# Changing a nanobody's interface with a Fibrobacter DUF4258 protein

The target was a DUF4258 domain-containing protein from an unclassified Fibrobacter.

Target sequence: MNITDHAADQMKKRGFTAEMLGKLVKGRYWLKLSPQRKDRYLITGFVDGKWWTVVTEKDLYTMVTVRRAHASEIEGD

Starting nanobody, numbered sequentially rather than by an antibody scheme: QVQLQESGGGLVQAGGSLRLSCAASGTTDSIFLTGWYRQAPGKERELVAGITSFGDTLYADSVKSRFTISRDNAKNTVYLQMNSLKPEDTAVYYCAAMGNLREVRRYWGQGTQVTVSS

Co-folded model of the target and the binder:
């Protein structure tokens, strides 16, 4: 993926690694339009005992940030 | 690596339909997300539709309800059914696949021209 400087900083801060991104996309994940920003997409999956959300630009390839998933993102709706 | 071949483009009158195909070969088991993108002259390449390895789909607002993305896993092929075509849909359409072999990467097809005449 194309990793923005902000996304790289958030990865370091939150302990989300490139290996974890690989695990996320190998497992069951959801893809949703962001409810807050129609120019952003959310990729949510379970990695190493925790739920994570990767936020992308409209291209689905540029990572804007990564964080723990919100409860509504986990339920698959 | 992953290789993608688009087909199904052409010239069609407004209101018409086309079906694009994107056949994948190589390390296709690594593909987790496939998308159709388009680029008109002088414009940026934009996402049109995407489909996950689990069948979840998404669409750009400009094509929603007119275009349908689907996948045939047995053929490693992703389709874009384009209905109610408009002149503003005229572009080169590119298939792209995101795969995770050693890292998450995007692979591009060569593109197929779609021209919608008024």
């Amino acid at each position: 993926m194309n990793i923005t400087d902000h996304a790289a900083d958030q990865m370091k801060k939150r302990g989300f690694t490139a290996e974890m991104l690989g695990k996320l996309v190998k497992g069951r994940y959801w893809l949703k339009l962001s409810p807050q920003r129609k120019d952003r997409y959310l990729i949510t999956g379970f990695v190493d005992g925790k739920w994570w959300t990767v936020v992308t630009e409209k291209d689905l390839y540029t990572m804007v940030t990564v964080r723990r998933a919100h409860a509504s993102e986990i339920e698959g709706d | 690596q992953v290789q993608l071949q688009e087909s199904g483009g052409g010239l069609v009158q407004a209101g018409g339909s086309l079906r694009l195909s994107c056949a994948a070969s190589g390390t296709t088991d690594s593909i987790f997300l496939t998308g159709w993108y388009r680029q008109a002259p002088g414009k940026e390449r934009e996402l049109v539709a995407g489909i996950t390895s689990f069948g979840d789909t998404l669409y750009a607002d400009s094509v929603k309800s007119r275009f349908t993305i689907s996948r045939d896993n047995a053929k490693n092929t992703v389709y874009l059914q384009m209905n109610s075509l408009k002149p503003e849909d005229t572009a080169v359409y590119y298939c792209a696949a995101m795969g995770n072999l050693r890292e998450v990467r995007r692979y591009w097809g060569q593109g197929t021209q779609v021209t919608v005449s008024s």

All structures and binding outcomes here were predicted by a computer model, not measured.

## Step 1: F54D

Changing the binder's CDR2 with F54D greatly reduced predicted binding against the reference (the best design so far, here the starting one). F54 had rested against target loop residues G27, R28 and Y29, whereas the variant could not be placed reliably on the target. A short, charged aspartate was probably a poor substitute for a broad ring covering that loop.

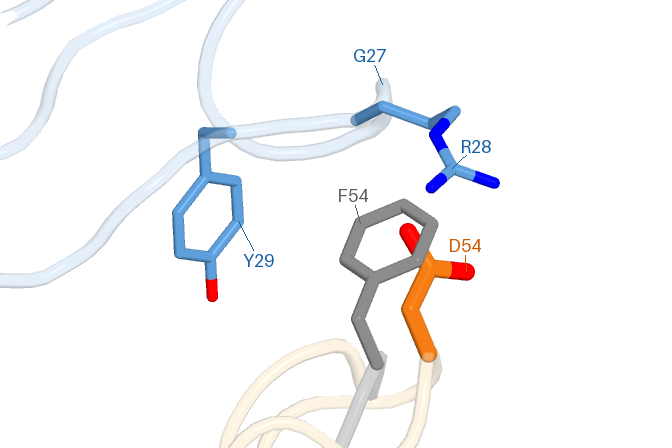
Binder change F54D beside target G27, R28 and Y29, with the old side chain gray, the new one orange and target residues blue. The close-ups each come from a single predicted structure, whose polar contacts are dashed; the text counts only contacts that most of the models share.

## Step 2: T52S+R106K

T52S+R106K came out behind in the prediction and was dropped. In CDR2, T52 had touched target Y29 and L31; serine, a methyl group smaller, reached only Y29, to which binder S53 gained a hydrogen bond. In CDR3, K106 kept arginine's contact with target Y61 and hydrogen-bonded to the backbone of target D59. The lost packing may have outweighed the new bonds, but the effects of the two changes could not be separated.

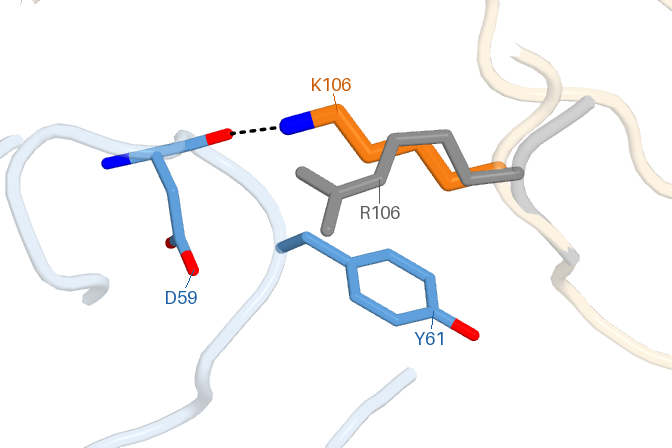
Binder change R106K with target D59 and Y61.

## Step 3: V104I

With V104I in CDR3, predicted binding was improved, and the variant became the reference. Isoleucine preserved valine's backbone-to-backbone hydrogen bond with target M1 and its packing against M1 and L21, while also reaching V25 on the target helix. The extra carbon likely filled out this hydrophobic patch without disturbing the backbone pairing.

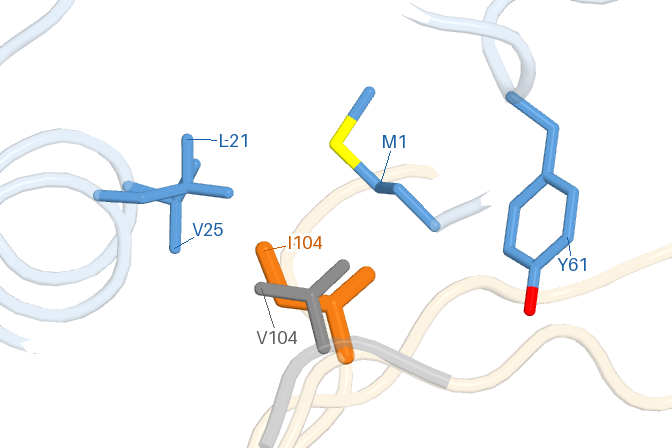
Binder change V104I among target M1, L21, V25 and Y61.

## Step 4: F54L+R106Y

The F54L+R106Y variant was far less likely to bind, by the model, and was set aside. In the reference, binder F54 covered target G27 to Y29, while binder R106 lay against target Y61 and hydrogen-bonded to the D59 backbone. The variant gave no trustworthy complex to compare. Losing the flat ring at 54, the flexible hydrogen-bond donor at 106, or both could have been responsible.

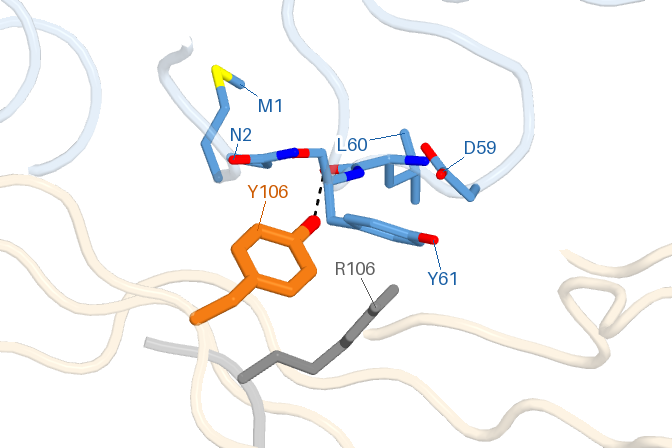
Binder change R106Y near target M1, D59, L60 and Y61.

## Step 5: D56S+N100D

Predicted binding was reduced by D56S+N100D, so the reference stayed. In CDR2, D56's salt bridge to target R28 gave way to a serine that only grazed Y29, W30 and L31. In CDR3, N100 had leaned on target V25, but aspartate found no stable partner, perhaps because charge is costly beside a nonpolar side chain. New contacts from binder L58, L101 and I104, to target K32, K26 and Y61 respectively, evidently did not compensate.

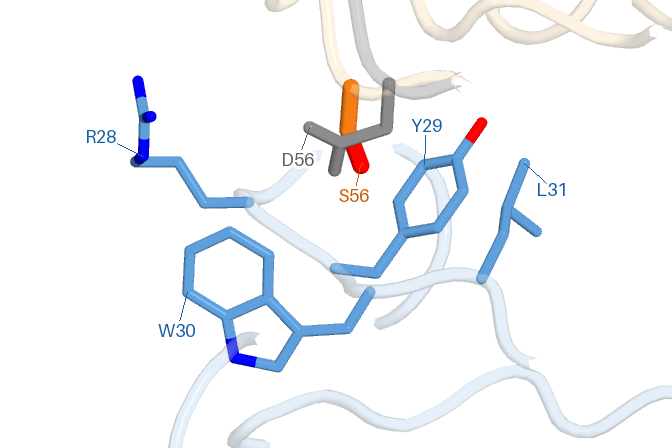
Binder change D56S alongside target R28, Y29, W30 and L31.

## Step 6: T52S+N100V

T52S+N100V came out ahead in the prediction, and both changes joined V104I in the reference. Binder S52 again touched target Y29 but not L31. Binder V100 kept the contact with target V25 and added K26, and binder D56 gained a hydrogen bond to the target L31 backbone.

Valine plausibly suited the nonpolar surface formed by V25 and the carbon chain of K26. That makes N100V the likelier contributor, although neither change was tested alone.

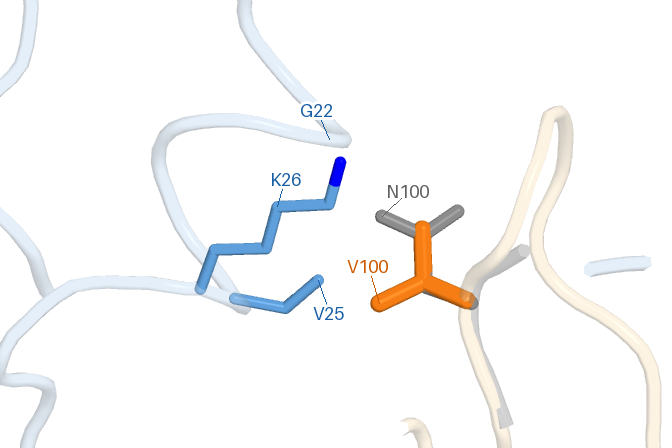
Binder change N100V next to target G22, V25 and K26.

## Step 7: F54G+M98L

F54G+M98L fell far behind the reference in the prediction. With no side chain, binder G54 merely brushed target R28, where phenylalanine had spanned G27 to Y29. In CDR3, L98 retained methionine's contact with target Y61 but lost L60. The binder also lost the D56 salt bridge to target R28 and the R106 hydrogen bond to target D59, though its L33 gained target L31. Uncovering the loop was a plausible cause, given step 1, but M98L may have contributed.

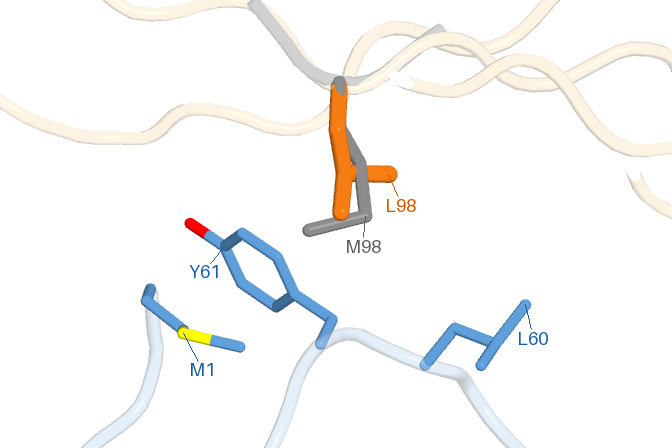
Binder change M98L with target M1, L60 and Y61.

## Step 8: S52E+I104A

After S52E+I104A, predicted binding was sharply reduced, and neither change was kept. Binder S52 had sat against target Y29, and binder I104 against target M1, L21 and V25; the model found no convincing arrangement for the variant. Alanine was probably too short for that hydrophobic patch, and glutamate may have brought too much bulk and charge close to Y29.

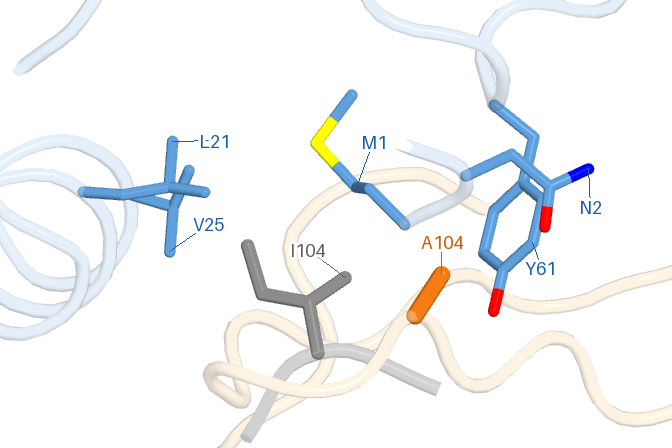
Binder change I104A, with the variant laid onto the reference's pose, near target M1, L21, V25 and Y61.

## Step 9: F32I+L101E

By the model, F32I+L101E made the nanobody much less likely to bind, and the reference stood. In CDR1, I32 kept the backbone hydrogen bond to target Y29 and the contact with V25, but lost phenylalanine's packing against Y29. Binder residue 101 only skimmed target K26, before and after. Binder D56 lost its hydrogen bond to target L31, and binder M98 lost target L60. The aromatic contact with Y29 may have mattered most, though a penalty from the new charge could not be excluded.

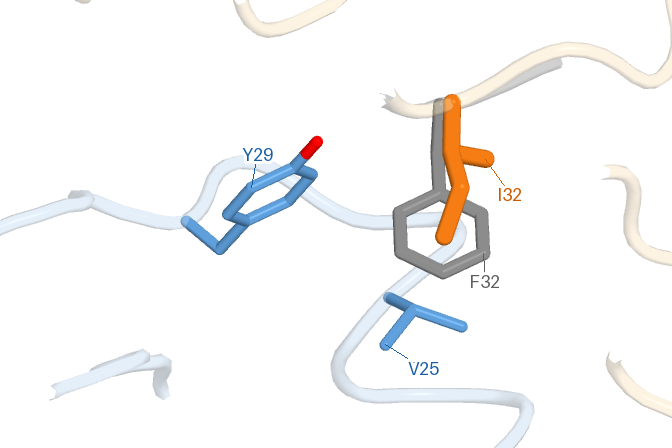
Binder change F32I beside target V25 and Y29.

## Step 10: F54Q

F54Q alone reduced predicted binding and was not carried forward. Glutamine hydrogen-bonded to the backbones of target G27 and Y29, but of phenylalanine's packing partners it kept only R28. Binder D56 also lost its salt bridge to that arginine. The new polar bonds apparently did not repay these losses, although this longer, neutral residue cost less than aspartate had in step 1.

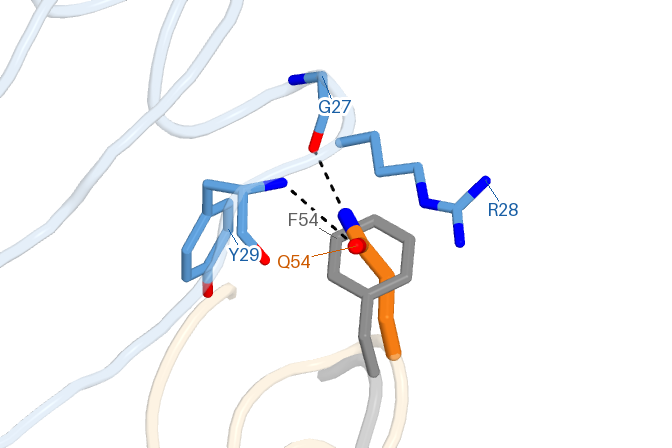
Binder change F54Q at target G27, R28 and Y29.

## Step 11: S53L+L58F

The CDR2 pair S53L+L58F came out far behind in the prediction and was discarded. Binder residue 53 traded a faint contact with target Y29 for an equally faint one with K26. Binder L58 had nestled among target L31, K32, Y41 and L60, whereas phenylalanine reached only L31. Binder L33, Y37 and F54 also lost their packing against target L60, D59 and Y29, respectively. Such scattered losses suggested that added bulk at one or both positions had shifted the whole nanobody.

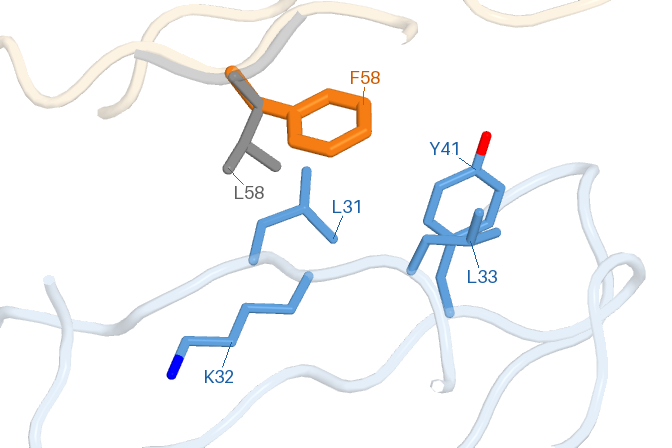
Binder change L58F, with the old binder laid onto the new pose, near target L31, K32, L33 and Y41.

## Step 12: F54M+L58V

Predicted binding improved with F54M+L58V, which became the reference. Binder M54 held target R28 and Y29 but not G27, and binder V58 held target L31, K32 and Y41 but not L60. Binder D56 lost its salt bridge to target R28. In return, binder S52 reached target L31, and binder S53 hydrogen-bonded to target Y29 through both backbone and side chain.

A flexible methionine and a smaller valine may together have let CDR2 settle closer to the target strand while keeping it hydrophobic.

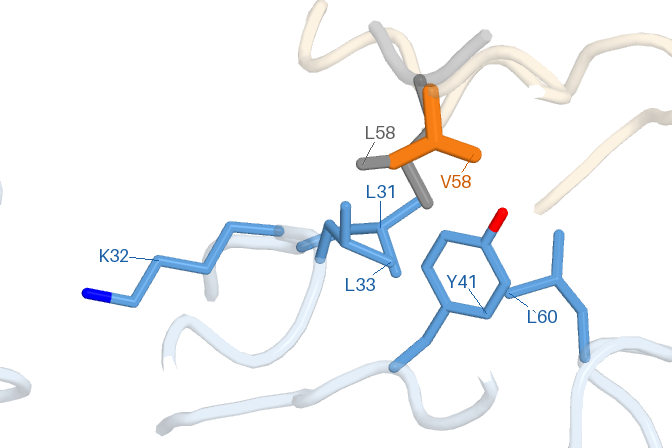
Binder change L58V among target L31, K32, Y41 and L60.

## Step 13: L33K+D56N

L33K+D56N left the design far less likely to bind, by the model, so neither change stayed. Binder L33 had contacted target L60, and binder D56 had lain against target L31 and hydrogen-bonded to its backbone. No dependable binding geometry emerged for the variant. Since asparagine can make similar hydrogen bonds, a lysine charge among the target's leucines was the more obvious suspect, though it was not isolated.

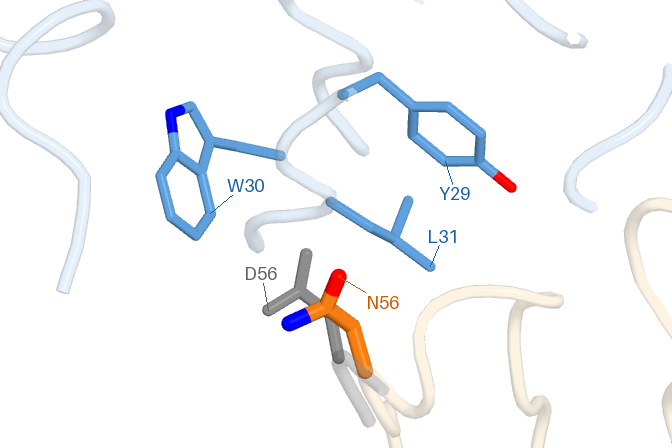
Binder change D56N with target Y29, W30 and L31.

## Step 14: L33I+G99T

L33I+G99T moved ahead in the prediction and was adopted as the reference. In CDR1, residue 33 switched from target L60 to L31, staying on hydrophobic surface. Binder residue 99 had no lasting target contact as either glycine or threonine, yet binder L101 and I104 gained backbone hydrogen bonds to target K26 and Y61, respectively. Threonine may have steadied CDR3 by restricting its backbone, but the repacking at 33 could equally have helped.

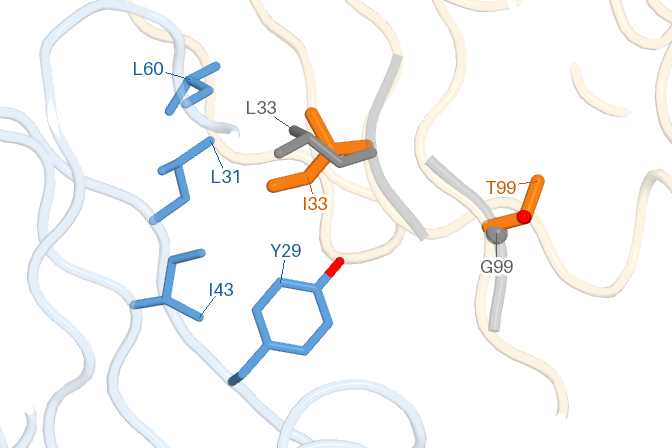
Binder changes L33I+G99T with target Y29, L31, I43 and L60.

## Step 15: V58S+V100A

With V58S+V100A, predicted binding was reduced, and both valines were retained. Binder S58 still touched target Y41 but let go of L31 and K32, while binder A100 kept target K26 and lost V25. Each change removed nonpolar surface, so thinner packing on the target's strand, its helix or both was the likely explanation.

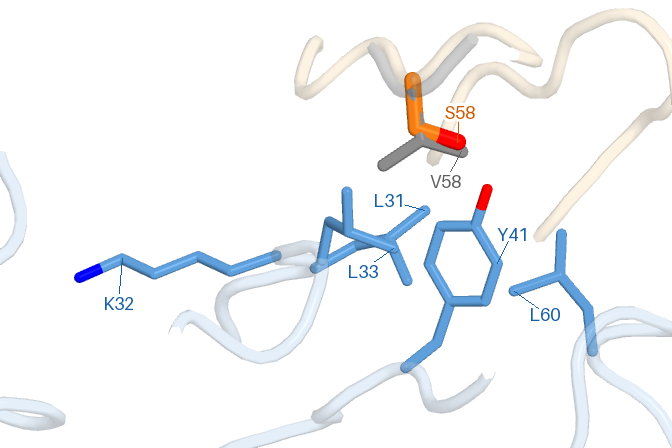
Binder change V58S near target L31, K32, Y41 and L60.

## Step 16: G55D+M98N

G55D+M98N left predicted binding essentially unchanged, and the reference was kept. Binder residue 55 made no persistent target contact in either form. Binder N98 replaced methionine's packing against target L60 and Y61 with a hydrogen bond to the L60 backbone, and binder D56 picked up target W30. The gains and losses may have roughly cancelled.

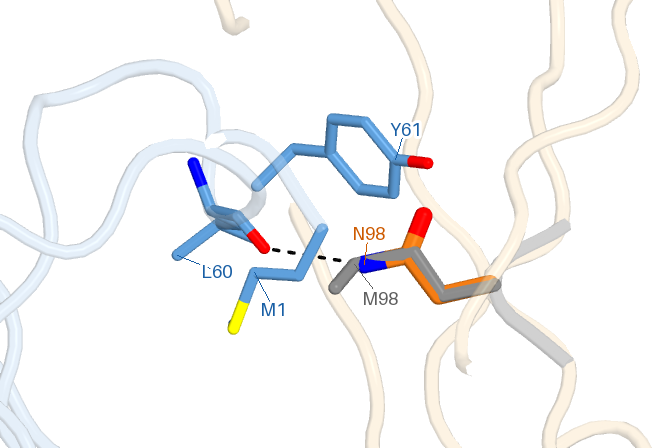
Binder change M98N beside target M1, L60 and Y61.

## The final design and what the predictions favor

The best design overall came from step 14 and carried L33I+T52S+F54M+L58V+G99T+N100V+V104I. It finished far ahead of the starting nanobody in the prediction, with a confidently modelled interface.

Final sequence: QVQLQESGGGLVQAGGSLRLSCAASGTTDSIFITGWYRQAPGKERELVAGISSMGDTVYADSVKSRFTISRDNAKNTVYLQMNSLKPEDTAVYYCAAMTVLREIRRYWGQGTQVTVSS

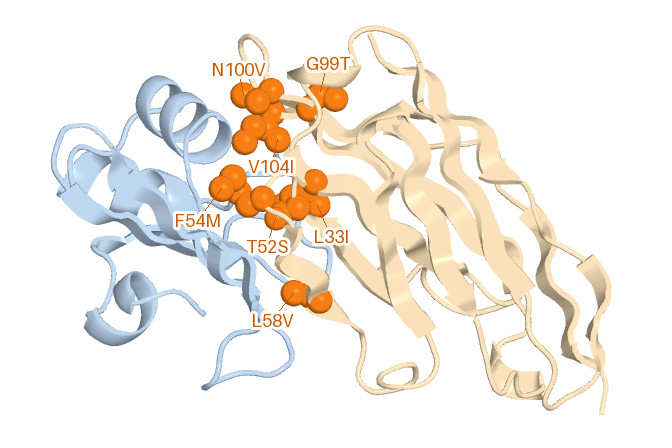
The whole final complex, with the target pale blue, the binder pale orange and side chains that differ from the start as orange spheres.

Along the target's R28 to K32 stretch, the predictions favored an aromatic residue at binder position 32, an aliphatic one at 33, small hydroxyl-bearing residues at 52 and 53, and a compact hydrophobe at 58. Position 54 did best as phenylalanine or, alongside V58, methionine; leucine fared badly, but was tried only with R106Y. Binder D56 ended up bonded to the target backbone, and its salt bridge appeared dispensable.

Around target M1, L21, V25 and K26, the model favored branched hydrophobes in CDR3: valine at 100 and isoleucine at 104, the latter being the only gain traced to a single change. Binder Y37, L47, M98 and R106 held the target's D59 to Y61 loop, and position 98 seemed to tolerate a hydrogen-bonding asparagine. Framework Y37 and L47 were never varied, nor was binder D61, which formed a salt bridge with target K38.

The predictions argued against aspartate or glutamine at binder position 54. With less certainty, because the changes came in pairs, they also disfavored glycine at 54, charge at 33, 52 or 100, loss of the ring at 32, phenylalanine or serine at 58, and alanine at 100 or 104.